Biochemist: The target is Siglec-7, isoform 4: MLLLLLLPLLWGRERVEGQKSNRKDYSLTMQSSVTVQEGMCVHVRCSFSYPVDSQTDSDPVHGYWFRAGNDISWKAPVATNNPAWAVQEETRDRFHLLGDPQTKNCTLSIRDARMSDAGRYFFRMEKGNIKWNYKYDQLSVNVTG

The starting design is a 63-residue minibinder: QSKAARIKYYAQVFKQPLQLNKDEQNGEEKKSAAALFAEAVKKVGGDPEYVKAFAEVLKEFQQ

The predicted pose of the binder on its target:
Amino acid sequence: MLLLLLLPLLWGRERVEGQKSNRKDYSLTMQSSVTVQEGMCVHVRCSFSYPVDSQTDSDPVHGYWFRAGNDISWKAPVATNNPAWAVQEETRDRFHLLGDPQTKNCTLSIRDARMSDAGRYFFRMEKGNIKWNYKYDQLSVNVTG
Amino acid sequence: QSKAARIKYYAQVFKQPLQLNKDEQNGEEKKSAAALFAEAVKKVGGDPEYVKAFAEVLKEFQQ
């Protein structure tokens, strides 16, 4: 009786392929949280992936670190490599996108940490028409006094 | 930082959510341009110089 279930396993992958999304091609690798003492500095190593598309091959890659939360009406990143975007004033010159998104690096640098920096953050990438929010791989920042 | 520079900054920050759209990964509720404008005005206490700059952003966005 147990062996009757093995036959579907040999070709079960074909039945699932039509339901796959492009989400598999977007991944981000980073620690889930960081703790930093107020006034100190920290780097959070981060790398990401996105689908290869020959039509956008020459397009620059822009990265954005956003504070997670419900206030979407005032959408300024805390760090970006896109000079056309205004960054959050509260974190300006303290949060830096240290990694070059062109090399799939999203490493975040926090300098002179403040208690108000505590919270959750997520990365967004843009490359031509390719745009992705890595919302399932957020960074929790904790600040100690 | 001069008031003129601060007005430019706030106008750009107001422009950014107008440029962003909800996508499959965003999950955020899309707000109308009128709602975003009202929130921007509230953040600057209704200062008429800022409000004028925000209105100019809306006109450009509609073109």

How does it sit?

Structural biologist: All structures and binding outcomes here are computed, not measured. The binder's first helix lies along target Trp74, Lys75, Trp85 and Ala86, with its Asp23 pairing with target Arg124. The following loop reaches target Trp132, and the second helix meets target Asp71, Ser73 and Trp74.

Biochemist: Take Leu20→Ser/Glu29→Asn. Binder Leu20 rests against target Lys75, Trp85 and Arg124; Glu29 has no stable partner. How would you classify this mutant?

Structural biologist: Strongly affinity-reducing, by prediction. No reliable binding mode emerges. Serine probably leaves a greasy patch uncovered, though the mutations aren't separated.

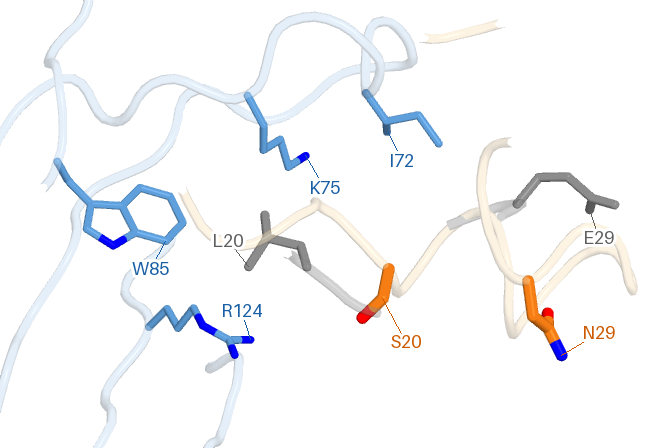
Leu20→Ser overlaid on the starting pose near Ile72, Lys75, Trp85 and Arg124, with the old side chain gray, the new orange and target residues blue. Here and below, any dashes link polar atoms that lie close in one sampled model; some don't hold up in repeat predictions, and the text doesn't count them.

Biochemist: Loop residue Asn26 grazes target Asn133 and Lys135. Is binding lost with Asn26→Gln?

Structural biologist: Yes, predicted binding declines sharply. The placement becomes uncertain, which such faint contacts don't explain.

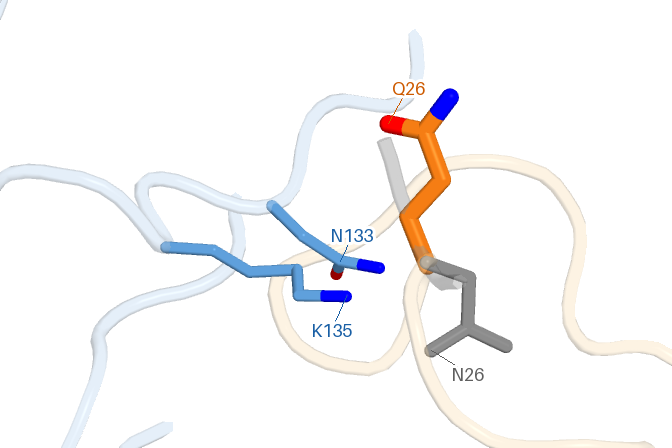
Asn26→Gln overlaid on the starting pose near target Asn133 and Lys135.

Biochemist: Binder Tyr9 leans on target Ala86 and Glu89, hydrogen-bonding to the backbone of Val87 and Glu89. Is Tyr9→Met a poorer binder?

Structural biologist: Yes, far poorer in the model, with no dependable pose. Methionine lacks the ring and hydroxyl that probably anchor this end.

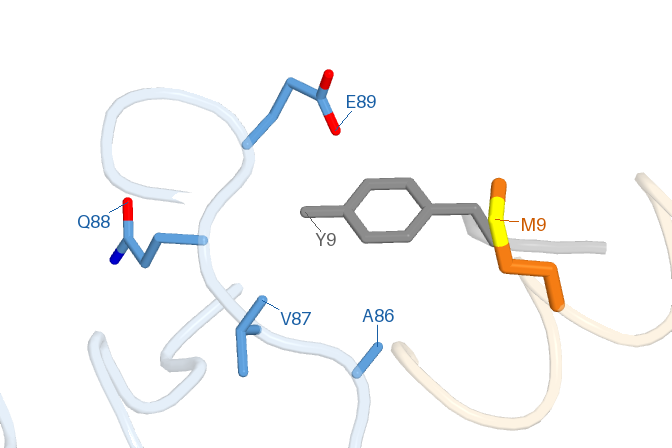
Tyr9→Met beside target Ala86, Val87, Gln88 and Glu89.

Biochemist: Loop residue Glu28 has no consistent partner. What does Glu28→Arg do?

Structural biologist: Decline, as predicted. The pose is unresolved; arginine might be repelled by nearby target lysines.

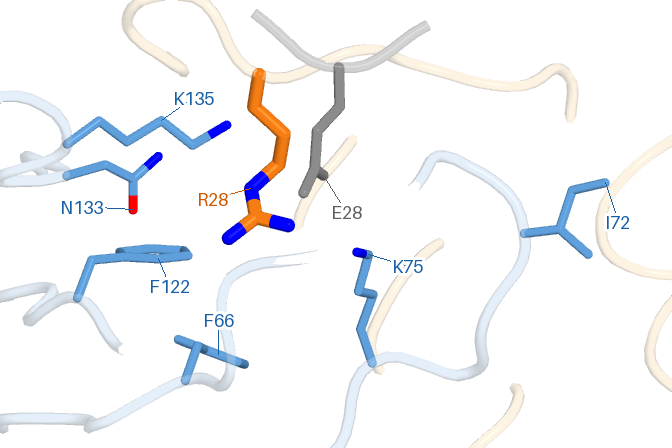
Glu28→Arg with target Phe66, Lys75, Asn133 and Lys135.

Biochemist: Binder Val13 touches target Trp74 and Ala76, and Leu20 has its patch around Trp85. Does Val13→Ile/Leu20→Ile bind less or more avidly?

Structural biologist: Less avidly, the model says, with no clear docking. Extra bulk at 13 or altered branching at 20 could spoil the fit.

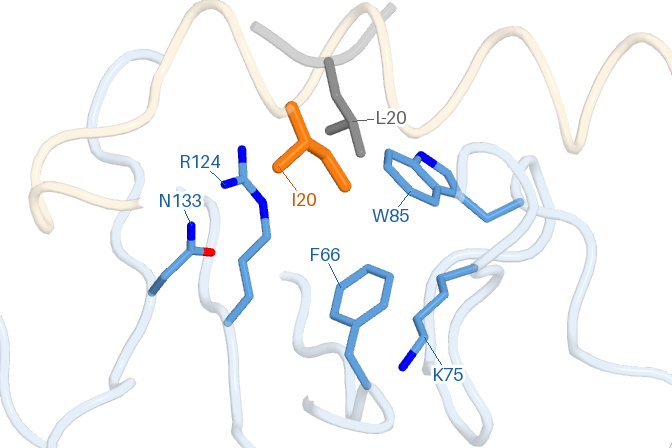
Leu20→Ile near target Phe66, Lys75, Trp85 and Arg124.

Biochemist: Pro17, in the first helix, contacts target Ser73 and Lys75. How does Pro17→Gln classify?

Structural biologist: Strongly affinity-enhancing, by prediction, so it becomes the best design so far. Gln17 lies against Lys75 and binder Leu20 gains target Phe66, although Tyr9 and Gln16 each lose a backbone hydrogen bond and Leu36 leaves target Ser73. Replacing proline restores a backbone NH, probably letting the helix settle better.

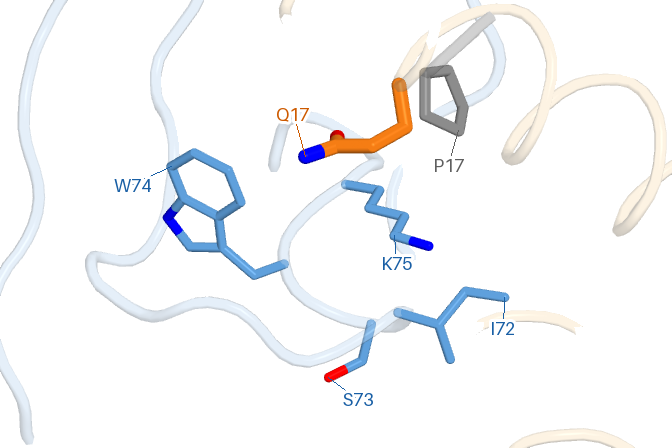
Pro17→Gln beside target Ile72, Ser73, Trp74 and Lys75.

Biochemist: Leu20 now meets target Phe66, Trp85 and Arg124, while Leu36 has no lasting contact. Is binding lost with Leu20→Trp/Leu36→Val?

Structural biologist: No, it's predicted to be preserved. Trp20 trades Trp85 for target Lys75, Phe122 and Asn133, and a few contacts form elsewhere. The patch apparently accommodates a large ring without rewarding it, so we keep Pro17→Gln alone.

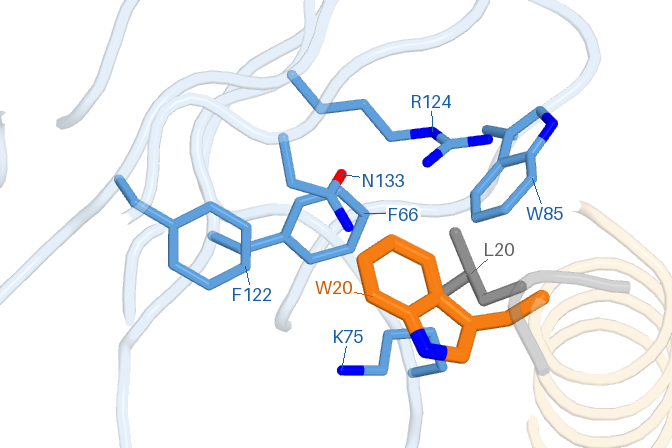
Leu20→Trp among target Phe66, Lys75, Trp85, Phe122, Arg124 and Asn133.

Biochemist: Neither Gly27 nor Lys31 in the loop holds the target. Is Gly27→Asp/Lys31→Leu a poorer binder?

Structural biologist: No, it's modelled as about equivalent. Neither replacement finds a partner, which probably explains it.

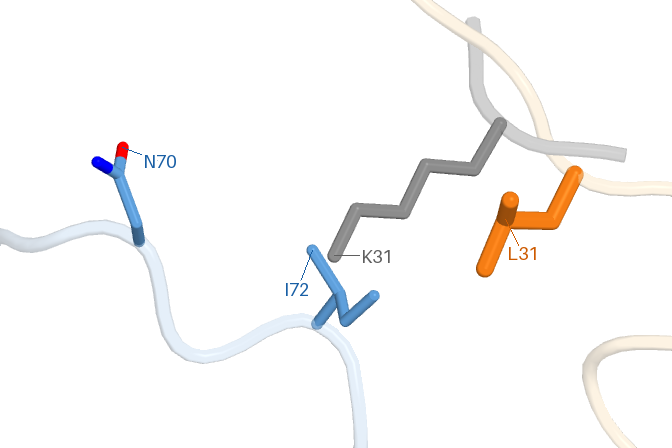
Lys31→Leu near target Asn70 and Ile72.

Biochemist: Val13 now just brushes target Lys75, Ala76 and Ala86, and Gly27 is free. A verdict on Val13→Phe/Gly27→Glu?

Structural biologist: Decline, predicted to be large, without a trustworthy pose. Position 27 tolerated an acid in the previous mutant, so I suspect crowding by phenylalanine.

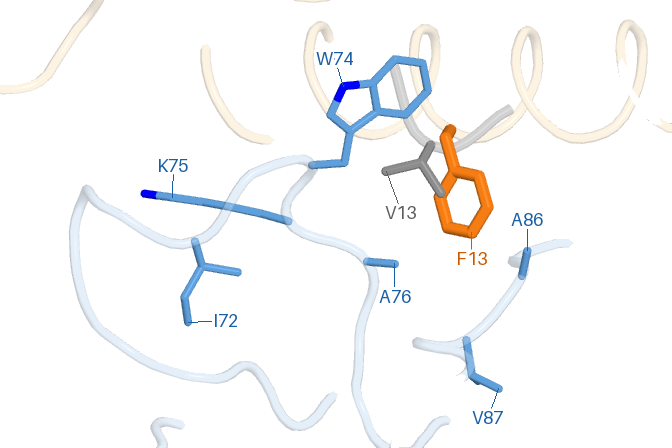
Val13→Phe near target Trp74, Lys75, Ala76 and Ala86.

Biochemist: Asn26 currently has no regular partner. Does Asn26→Asp bind less or more avidly?

Structural biologist: About equally, in the model. Asp26 only skims target Trp132, apparently too little to matter.

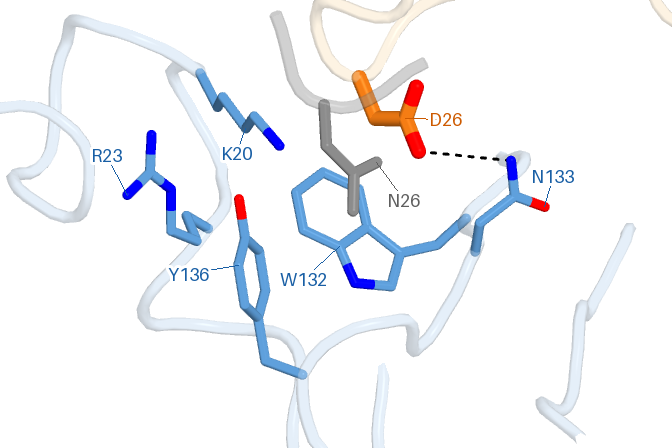
Asn26→Asp near target Trp132 and Asn133.

Biochemist: How would you classify Asn26→Gln/Phe54→Leu? Neither original residue engages the target; Phe54 is in the third helix.

Structural biologist: Strongly affinity-enhancing, by prediction, and now the best design so far. Gln26 nestles against target Trp132 and Asn133, hydrogen-bonding to the latter's backbone, and binder Lys43 regains its salt bridge with target Asp71. Glutamine's reach may help, but it fared badly in the starting design, so it probably depends on Gln17, Leu54 or both. Leu54 stays off the interface, and its share is unknown.

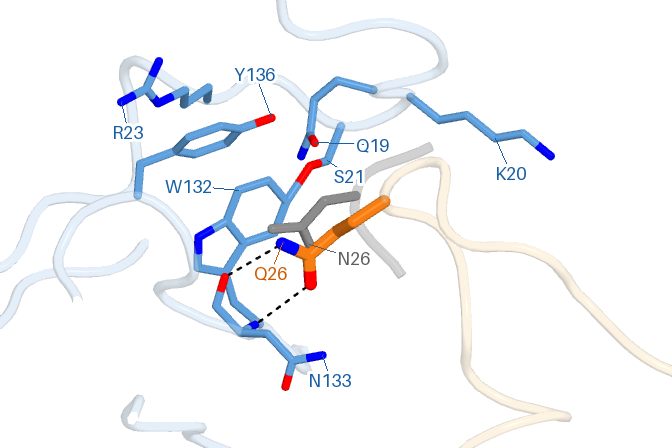
Asn26→Gln beside target Trp132, Asn133 and Tyr136.

Biochemist: Binder Asp23 forms salt bridges with target Arg124 and Lys131, close to the like-charged Glu126. Gly27 remains unengaged. Is binding lost with Asp23→Glu/Gly27→Asn?

Structural biologist: Yes, predicted binding declines. Both bridges survive and Asn27 finds no partner, so the contacts don't explain it.

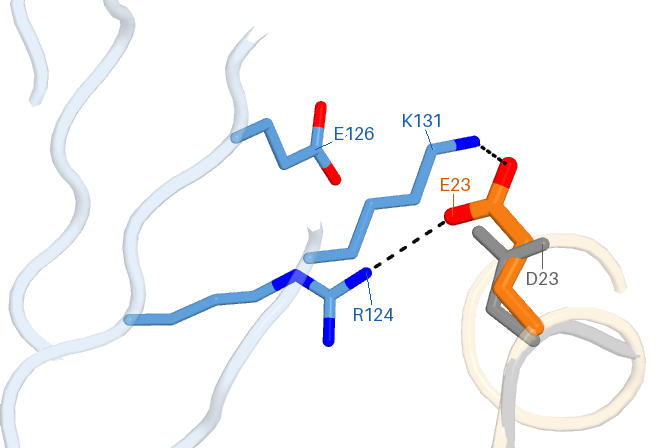
Asp23→Glu beside target Arg124, Glu126 and Lys131.

Biochemist: Binder Gln12 hydrogen-bonds to target Ala84's backbone and touches Ala86; Leu20 covers Phe66, Lys75, Trp85 and Arg124. Is Gln12→Glu/Leu20→Met a poorer binder?

Structural biologist: Yes, predicted to be much poorer. Glu12 loses the hydrogen bond, probably because a carboxylate cannot donate one, and Met20 keeps only Phe66 and Trp85. Either loss could matter, and binder Lys31 reaching target Ile72 doesn't compensate.

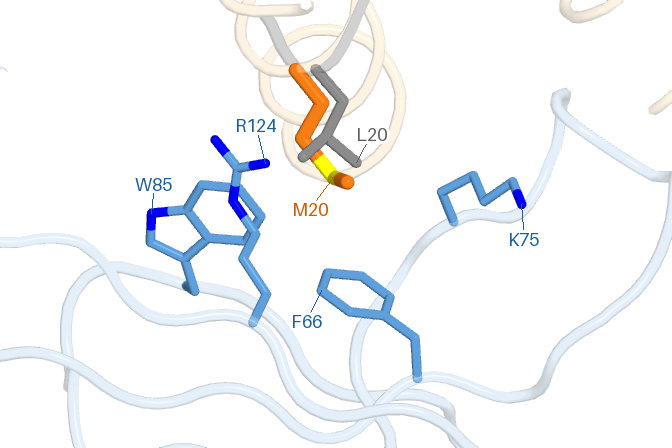
Leu20→Met among target Phe66, Lys75, Trp85 and Arg124.

Biochemist: Back to Asp23, bridging target Arg124 and Lys131. A verdict on Asp23→Gln?

Structural biologist: Decline, by prediction. Gln23 hydrogen-bonds to Arg124 and touches Lys131, but both salt bridges go. Charge probably matters, and the glutamate mutant hints that length may too.

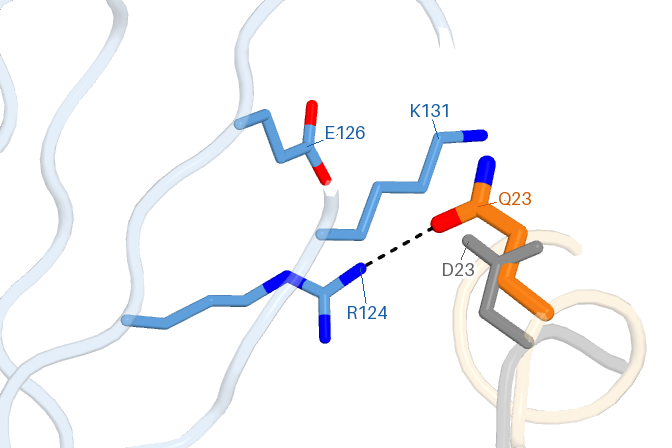
Asp23→Gln beside target Arg124, Glu126 and Lys131.

Biochemist: Binder Glu28 now forms a salt bridge with target Lys135. Does Glu28→Asp bind less or more avidly?

Structural biologist: About equally, as computed. The bridge persists, suggesting either acid serves. Binder Gln26 gains a backbone hydrogen bond with Lys135, while Gln17 loses target Ile72 and Lys43 loses Asp71. Glu28 stays.

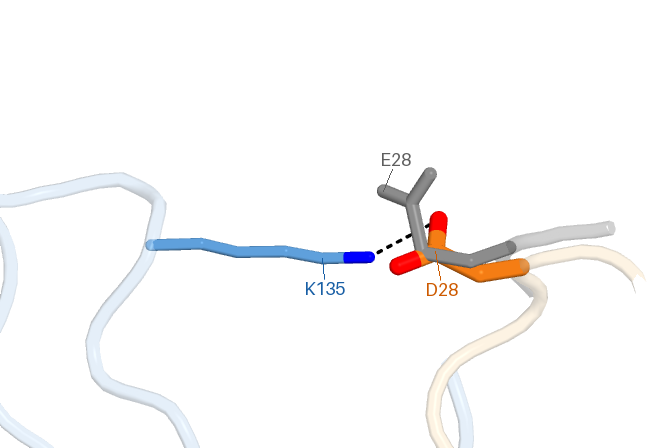
Glu28→Asp beside target Lys135.

Biochemist: Binder Gln26 holds target Trp132 and Asn133, and Ala40 scarcely reaches Ile72. How does Gln26→Phe/Ala40→Trp classify?

Structural biologist: Affinity-reducing, in the prediction. Trp40 settles against Ile72, but Phe26 disengages and the Lys43 bridge to target Asp71 disappears. Losing glutamine's hydrogen bond plausibly contributes, though tryptophan could share the blame.

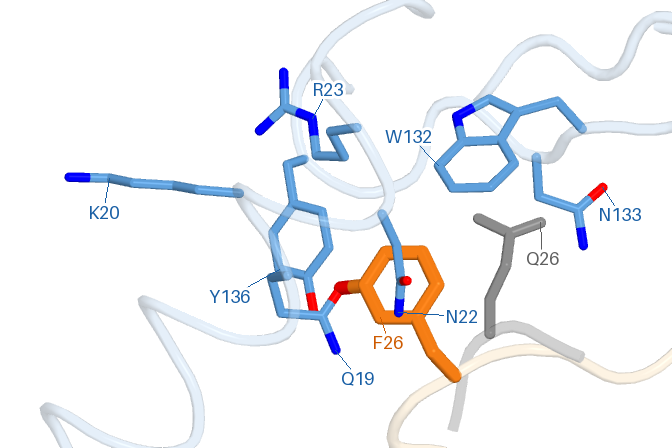
Gln26→Phe near target Trp132, Asn133 and Tyr136.

Biochemist: Which design is best overall?

Structural biologist: Pro17→Gln/Asn26→Gln/Phe54→Leu, with a confidently modelled interface and far better predicted binding than the start: QSKAARIKYYAQVFKQQLQLNKDEQQGEEKKSAAALFAEAVKKVGGDPEYVKALAEVLKEFQQ

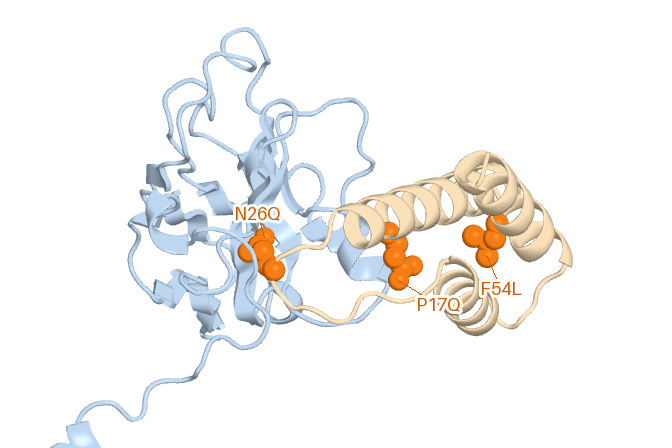
The final complex, target pale blue and binder pale orange, with side chains that differ from the start as orange spheres.

Biochemist: What does this target want from a binder?

Structural biologist: The predictions favor a first helix with Tyr9 and the amides of Gln12 and Gln16 along the target stretch from Ala84 to Glu89, small Val13 by Ala76, and Gln17 against Ile72 and Lys75. Position 20 suits leucine, with tryptophan tolerated, over target Phe66 and Trp85.

Around that core, they favor Asp23 for target Arg124 and Lys131, an acid at 28 for Lys135, and Lys43 for Asp71. Gln26 suits target Trp132 and Asn133, at least alongside Gln17 and Leu54.

They disfavor proline at 17, methionine at 9, glutamine at 23 and arginine at 28. Less certainly, since those mutations came in pairs, they argue against bulk at 13, an acid at 12, glutamate at 23, phenylalanine at 26, and serine, isoleucine or methionine at 20.